# Side-chain swaps in a nanobody against an Arsenophonus protein

The target is the peptidase M10 serralysin C-terminal domain-containing protein from Arsenophonus.

Target sequence: MPDNSMRYGTDKNDDLYGSDSNDTLFGNNGDDKLSGGKGNDILFGGCGNDHLSGGSGDDKLFGGSGNDHLFGDSGNDNLYGDKGADRLTGGEGNDTFNYLSLDDSLSESPDTITDFEMGKDKIDISTLNIDPDDNFVAIQLVDHFTHRKNEMLFSYSEQENLTKLMLDHDGDGVGEFQINIIGKMNDITNIKLLM

Starting nanobody, numbered sequentially along the chain: QVQLQESGGGLVQAGGSLRLSCTASGRTFGLVIYGWFRQAPGKDREFVAAILWDGTPLDNAGSVKGRFTISRDNAKNTVYLQMNSLKPEDTAVYYCAASRGGYGLGPGDFDYWGQGTQVTVSS

Computed backbone of the complex, before any changes:
């Protein structure tokens, strides 16, 4: 059973390596380097500025807190930057960039997706809770903010060569949640927004 | 903000089975790991099993491998611990826990806790 492949770091900067089987790696505190290797691995960076490499296979990468670098490498990977300004690289395959909370990519410290592949990759915000009172919330895709709650837009900056996905949660005309995507997203229908 | 409610504890004879449930309510989005811990009298709280929010099992403690199975029903926002082949040494208060960050499977790595449910295994 792959459950004997658990690896734990310390409160210091650690280098953790998986095997060719399905492994689970916990970096804990410190600025860690985690490499899954072959197999379908699960990597948790923990606290600190971590570097996570899934390797081959279908991996799940959780950056944790801090400014992390996540590399899915090959296979169909699931990347969770979590808190902090993270850099997410899906690599080869059909990768999913997952956001489970508005705090995972705040506009003042947004994540950057470095290699989004149109037609292959997905950004999944379907689990976001935009209303903490657990009310049903409809996100409206707009071409400009209108000071209504829960409006989402995409904006491309030629100067920065970035597409910015922005969500105005509180309706003040300024996005609180932001994801940077390197490059120009010509067809936003390939960005899966499940709600 | 997040409430975890355990149920299913009780008295059972050795060799028997119980199924514990933990229903999460409140602001449960952003939770990554759910786990079960247990604490026997005079002992430290110990890890039993953990599962990811999407239902992928993470680990079972060596003392319960092959006997306990963790699972999750996303529609009911409920995590289960199926306990088979129970032994007197499984007697403990069982706690459900949840974490927003994946820092590890120790008690200090979990942000929210239930109040616990007693499991007593008679010989």
């Amino acid at each position: 059973m792959p459950d004997n492949s658990m690896r734990y770091g310390t409160d210091k900067n650690d280098d953790l390596y998986g095997s060719d089987s399905n492994d689970t790696l916990f970096g804990n505190n410190g600025d860690d380097k985690l490499s899954g290797g072959k197999g379908n691995d699960i990597l948790f960076g923990g606290c600190g500025n971590d570097h996570l490499s899934g390797g081959s296979g279908d991996d799940k990468l959780f950056g944790g807190s801090g400014n992390d670098h996540l590399f899915g490498d090959s296979g169909n990977d699931n990347l969770y930057g979590d808190k902090g300004a993270d850099r997410l690289t899906g690599g080869e395959g059909n990768d999913t960039f997952n956001y489970l909370s508005l705090d995972d990519s705040l506009s003042e410290s947004p994540d950057t997706i470095t290699d989004f592949e149109m037609g292959k990759d997905k950004i999944d915000i379907s689990t976001l809770n935009i209303d903490p009172d657990d009310n049903f919330v409809a996100i409206q895709l707009v071409d400009h903010f209108t000071h209504r709650k829960n409006e989402m837009l995409f904006s491309y900056s030629e100067q920065e060569n970035l597409t910015k996905l922005m969500l105005d949660h509180d309706g003040d005309g300024v996005g609180e949640f932001q994801i940077n995507i390197i490059g120009k997203m010509n067809d936003i229908t390939n960005i899966k927004l499940l709600m | 903000q997040v409430q975890l409610q355990e149920s299913g504890g009780g008295l059972v004879q050795a060799g028997g089975s119980l199924r514990l449930s933990c229903t999460a309510s409140g602001r449960t989005f952003g939770l990554v790991i759910y786990g079960w811990f247990r604490q026997a009298p005079g002992k430290d709280r110990e890890f039993v099993a953990a599962i990811l929010w999407d239902g992928t099992p993470l680990d079972n403690a060596g003392s319960v491998k092959g006997r306990f199975t963790i699972s999750r029903d996303n529609a009911k926002n409920t995590v289960y611990l199926q306990m088979n082949s129970l032994k007197p040494e499984d007697t403990a208060v069982y706690y459900c826990a949840a974490s927003r960050g994946g820092y590890g499977l120790g008690p200090g790595d979990f942000d929210y806790w239930g109040q616990g449910t007693q499991v007593t295994v008679s010989s």

All structures and effects come from computer predictions and comparisons between them, not from measurement.

## Step 1: F29L/G108E

F29L/G108E ranks lower than the starting design, which remains the parent sequence. In CDR1, the nanobody's F29 lies against target residues T127, L128 and N129, whereas the smaller leucine keeps only T127. The neighboring G30 also loses its backbone hydrogen bond to target L100. Position 108, in CDR3, makes no lasting contact as either residue. The weakened CDR1 contacts could explain the loss, but the added charge may also contribute.

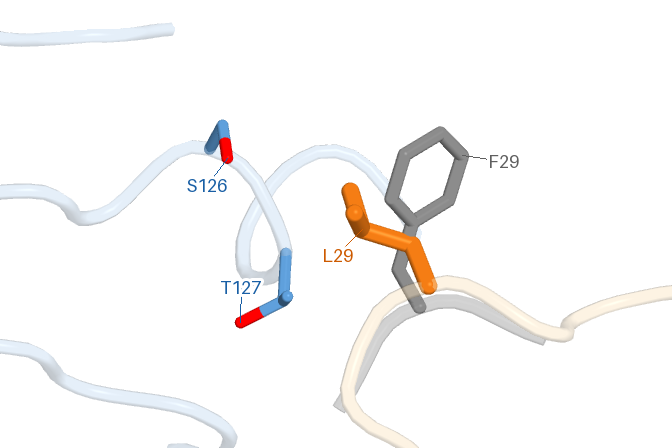
F29L near target S126 and T127, with the old binder overlaid on the new pose, the old side chain in gray, the new one in orange and target residues in blue. The close-ups each come from a single predicted structure, whose polar contacts are dashed; only those that persist from model to model count as bonds in the text.

## Step 2: V32W

V32W brings a large predicted loss and is discarded. The valine, in CDR1, rests against target F62, and with tryptophan there the complex cannot be modelled reliably. An aromatic partner might seem to suit phenylalanine, but the indole probably needs more room than this site offers.

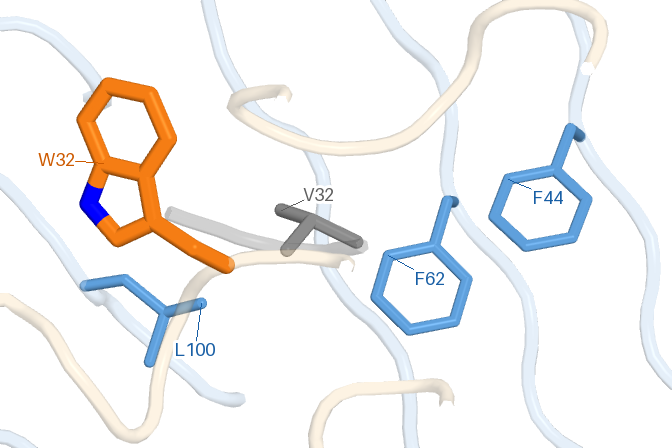
V32W overlaid on the earlier pose, with target F44, F62 and L100.

## Step 3: F29L/T56I

F29L/T56I scores below the parent sequence and is not kept. Besides removing the ring that meets target T127 to N129, it takes away the CDR2 hydroxyl that hydrogen-bonds to target K60. Isoleucine has no polar group to offer lysine. The variant's placement is uncertain, however, and neither swap can be singled out.

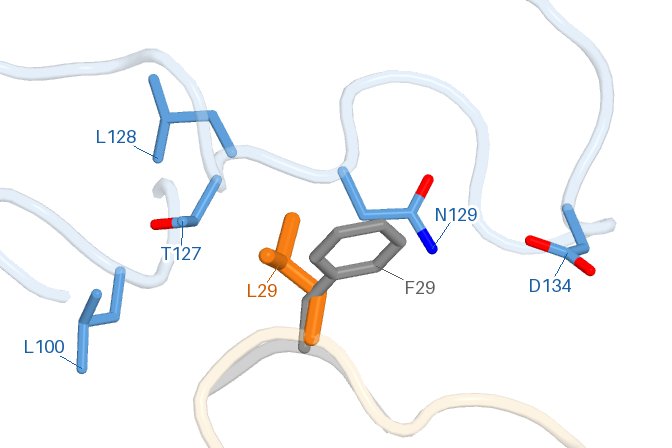
F29L overlaid on the earlier pose, with target L100, T127, L128, N129 and D134.

## Step 4: G26N

G26N is expected to enhance affinity greatly and becomes the parent sequence. Glycine makes no steady contact from this CDR1 position, while asparagine leans against target P132.

The rest of the loop changes partners too. The nanobody's R27 leaves P132, settles against target I130 and forms a salt bridge with target D134, and its T28 gains a backbone hydrogen bond to target S101. In exchange, F29 lets go of target N129 and G30 loses its bond to target L100. The gain probably reflects this whole rearrangement.

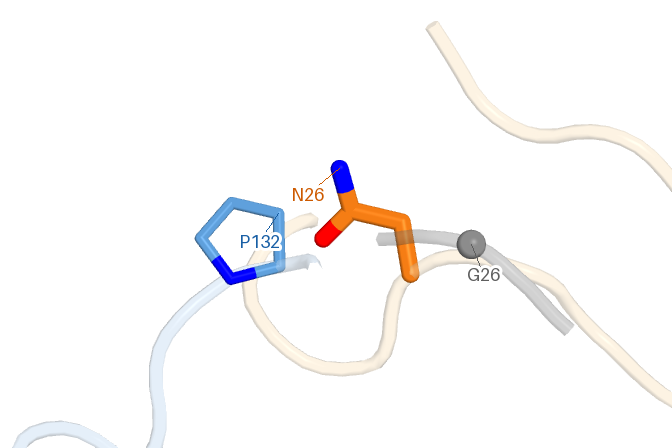
G26N beside target P132.

## Step 5: F29L

On its own, F29L yields a predicted gain and is carried forward. In the rearranged loop, phenylalanine and leucine both only graze target S101, so the ring has little to lose. The nanobody's T28 now reaches target P132, perhaps because the smaller side chain lets the loop settle. Steps 1 and 3 contained this swap too, but with second swaps and a parent in which F29 was well engaged.

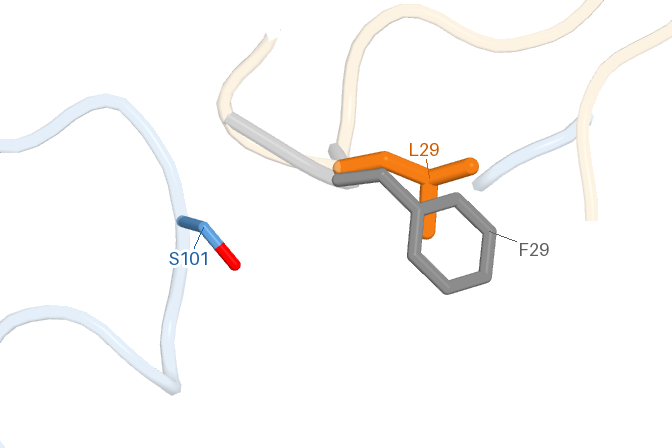
F29L near target S101.

## Step 6: T28A/G104E

The pair T28A/G104E ranks far lower, and the parent sequence stands. T28 touches target D131 and P132 and bonds through its backbone to S101, whereas alanine merely brushes target L100, T127 and I130. In CDR3, glycine lies at the edge of target Y8 and F26, and the glutamate replacing it meets target N28. The nanobody's D59 gains target M6, but its R100 loses a salt bridge to target D104. Disruption in either loop could account for the result.

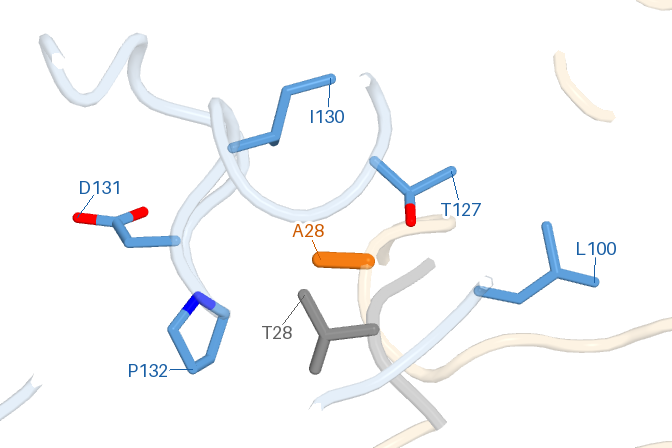
T28A with target L100, T127, I130, D131 and P132.

## Step 7: N26H

N26H is expected to reduce affinity and is dropped. Histidine still contacts target P132, but the nanobody's T28 no longer does. Reaching the proline is apparently not enough, and the bulkier ring may hold the adjoining loop less favorably than asparagine does.

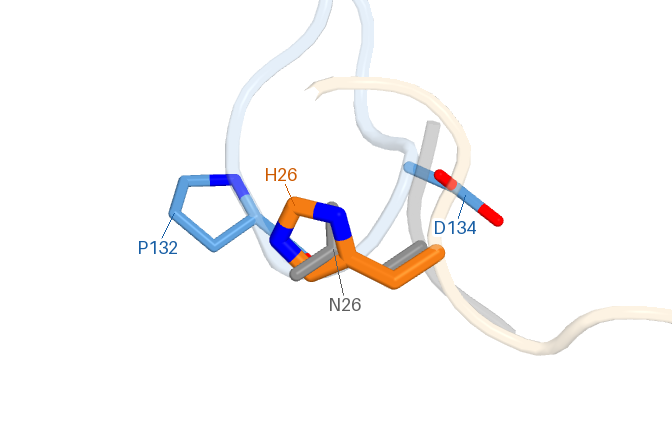
N26H with target P132 and D134.

## Step 8: N26V/I33T

N26V/I33T falls far below the parent sequence and is rejected. Valine replaces the amide beside target P132 with a branched hydrocarbon, while threonine puts a hydroxyl where CDR1's I33 makes a nonpolar contact with target F44. Either could be costly, and no dependable pose emerges to show which contacts survive.

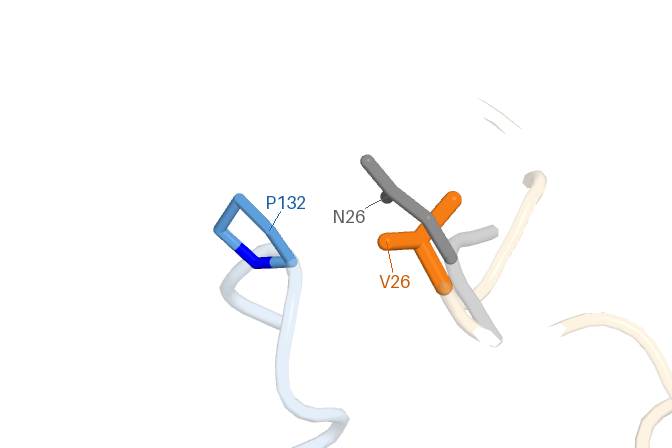
N26V overlaid on the earlier pose, with target P132.

## Step 9: D54A/T56D

A large predicted loss follows D54A/T56D, so the parent sequence is unchanged. Originally, D54 forms a salt bridge with target K60 and T56 adds a hydrogen bond. In the variant, A54 has no steady partner and D56 takes over the salt bridge. The nanobody's W53 also loses both its hydrogen bond and its packing with target Y80. Preserving a charge pair seems insufficient when the surrounding CDR2 contacts are disturbed.

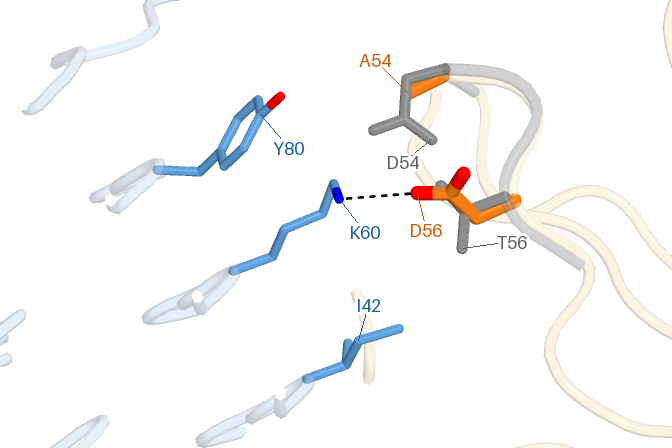
D54A/T56D with target I42, K60 and Y80.

## Step 10: R27V/L52Y

R27V/L52Y scores far below the parent sequence and is set aside. Valine cannot reproduce the salt bridge to target D134 made by R27, which also lies along target I130. In CDR2, L52 nestles among target I42, F44 and F62, where tyrosine may be too large or too polar. Both explanations are tentative, since the variant has no trustworthy pose.

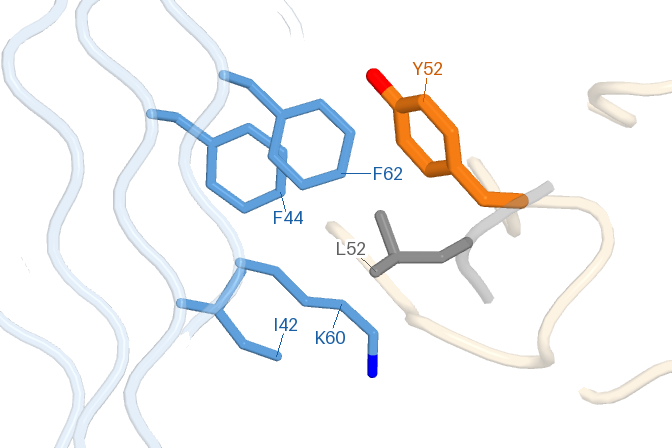
L52Y with target I42, F44, K60 and F62.

## Step 11: L58I

L58I produces a large predicted loss and is not retained. This CDR2 leucine touches target I42, whereas isoleucine meets target M6 and F44, and the nanobody shifts. New contacts join its L29, V32 and Y103 to target I130, L100 and G64, respectively. However, N26 leaves target P132, and T28 loses target D131 and the bond to S101. Moving a branch closer to the backbone appears enough to unsettle a distant loop.

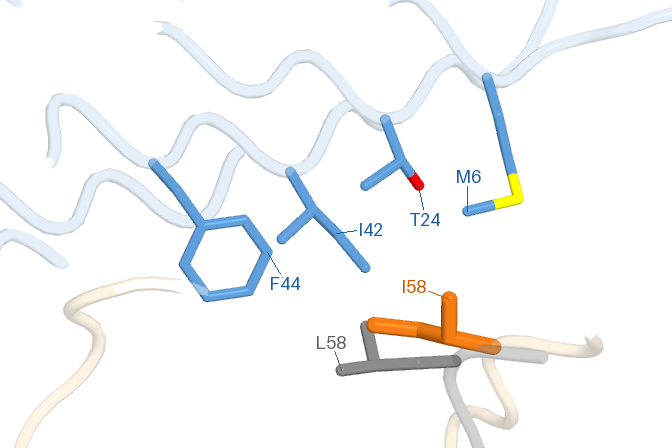
L58I with target M6, T24, I42 and F44.

## Step 12: V32I/Y103M

V32I/Y103M ranks higher and becomes the parent sequence. With one more carbon, I32 keeps target F62 and also reaches F44, a modest enlargement beside the tryptophan of step 2. In CDR3, methionine retains tyrosine's contacts with target N28, G46 and C47 and adds N29, possibly because a flexible chain follows these loops more closely. The nanobody's D59 also picks up target M6. Both swaps extend the packing, so the credit cannot be divided.

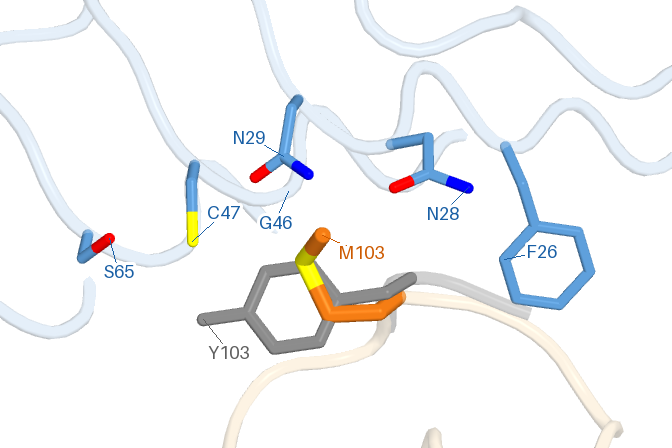
Y103M with target F26, N28, N29, G46, C47 and S65.

## Step 13: N26L/I33M

With N26L/I33M, predicted affinity declines, and the parent sequence stays. Leucine keeps the contact with target P132, and methionine reaches target F26 as well as F44. Meanwhile, the nanobody's T56 loses its hydrogen bond to target K60. That lost bond, or the missing amide at position 26, may outweigh the wider nonpolar contact.

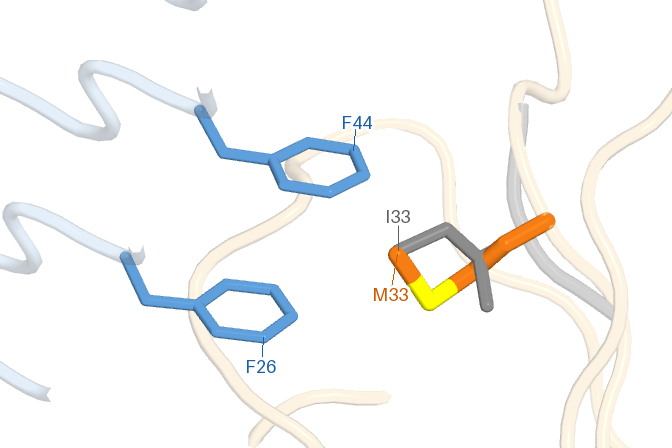
I33M with target F26 and F44.

## Step 14: N26G

The reversion N26G ranks far lower and is discarded. Position 26 loses target P132, R27 loses target I130 and the D134 salt bridge, and T28 loses its bond to target S101. A new contact between the nanobody's L29 and target T127 does not compensate. This mirrors step 4 and supports the inference that asparagine organizes its neighbors.

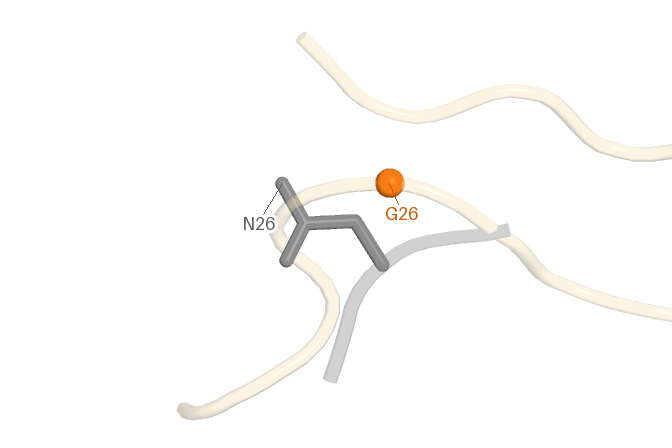
N26G, with the old binder overlaid on the new pose and no target residue close enough to draw.

## Step 15: R27K/L105G

R27K/L105G is expected to reduce affinity sharply and goes no further. Lysine retains the positive charge but lacks the reach and broad hydrogen-bonding group that arginine offers target D134. Glycine removes the CDR3 side chain that covers target F26. The predicted placement is too uncertain to reveal which matters more.

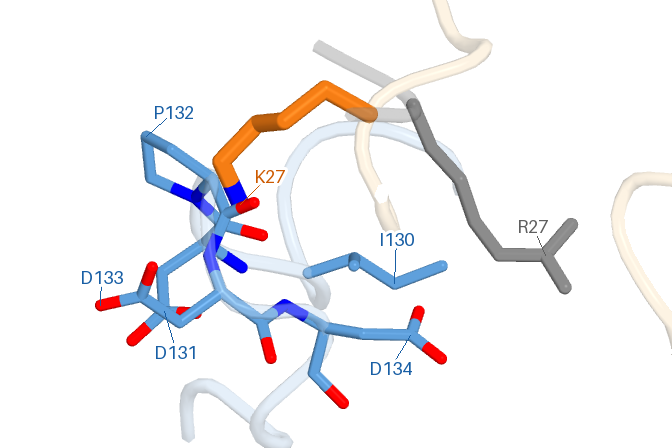
R27K overlaid on the earlier pose, with target residues I130 to D134.

## Step 16: L31A

L31A scores below the parent sequence, which is retained. Both residues only skim target L100, so direct contacts do not explain the difference. The nanobody's T28 does lose its backbone bond to target S101, suggesting that L31 helps support the shape of CDR1.

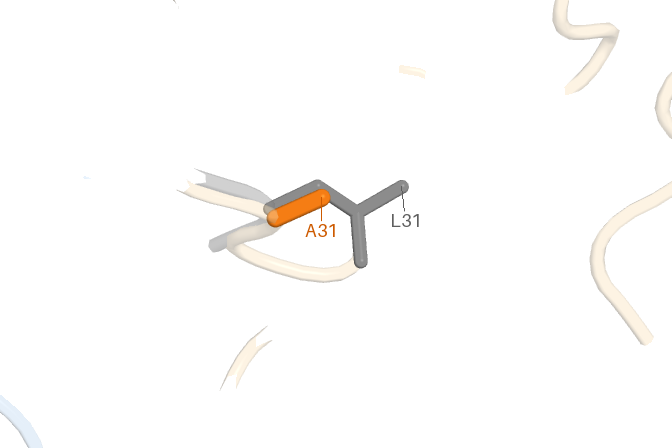
L31A, with no target residue close enough to draw.

## Step 17: I32G/D59E

I32G/D59E gives a large predicted loss and is rejected. Glycine gives up target F44 and F62, while the longer glutamate in CDR2 keeps only a glancing contact with target M6. The nanobody shifts, bringing its M103 against target G64 and S65, but N26, R27 and T28 lose target P132, I130 and S101, respectively. Vacating the aromatic patch is a plausible cause, though D59E may share responsibility.

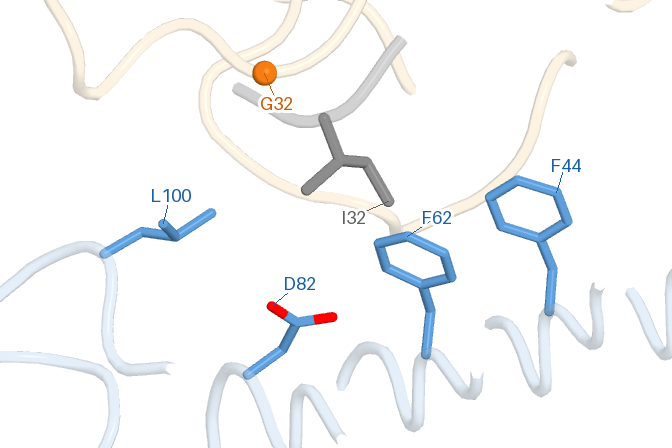
I32G with target F44, F62, D82 and L100.

## The resulting design

The best design is that of step 12, carrying G26N/F29L/V32I/Y103M. It ranks far above the start, and its interface is predicted with confidence.

Final sequence: QVQLQESGGGLVQAGGSLRLSCTASNRTLGLIIYGWFRQAPGKDREFVAAILWDGTPLDNAGSVKGRFTISRDNAKNTVYLQMNSLKPEDTAVYYCAASRGGMGLGPGDFDYWGQGTQVTVSS

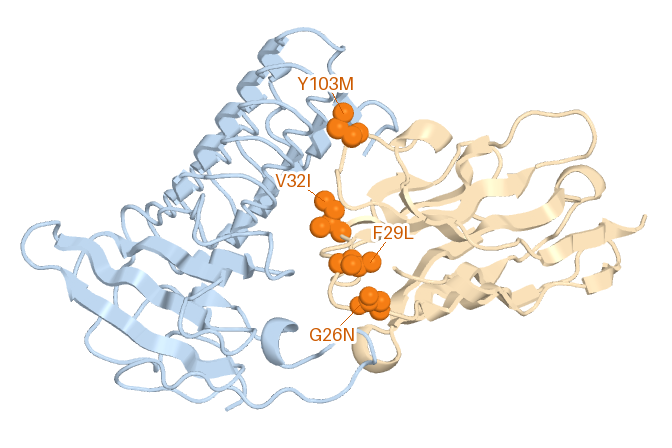
The final complex, with the target in pale blue, the nanobody in pale orange and side chains that differ from the start as orange spheres.

## What the predictions favor

On the target's hydrophobic strands, the predictions favor medium-sized aliphatic side chains: the nanobody's I32, I33, L52 and L58 over target I42, F44 and F62, and its L105 over target F26. Shape matters here, as tryptophan at 32 and even isoleucine at 58 each rank far lower. Methionine at 103 fits the target's N28, N29, G46 and C47, although its benefit is seen only together with I32.

Around this core, the favored design pairs D54 and T56 with target K60, W53 with target Y80 and L100, and R100 with target D103 and D104. Variants that disturb these contacts score lower, though always with two swaps involved.

The clearest preference is in CDR1: asparagine at 26 beside target P132, with R27 reaching target D134 and the T28 backbone bonded to target S101. Leucines at 29 and 31 seem to support this arrangement despite little direct contact. The predictions argue against glycine or histidine at 26, against trimming L31 to alanine, and against swaps that gain contacts elsewhere while pulling this loop away from its partners.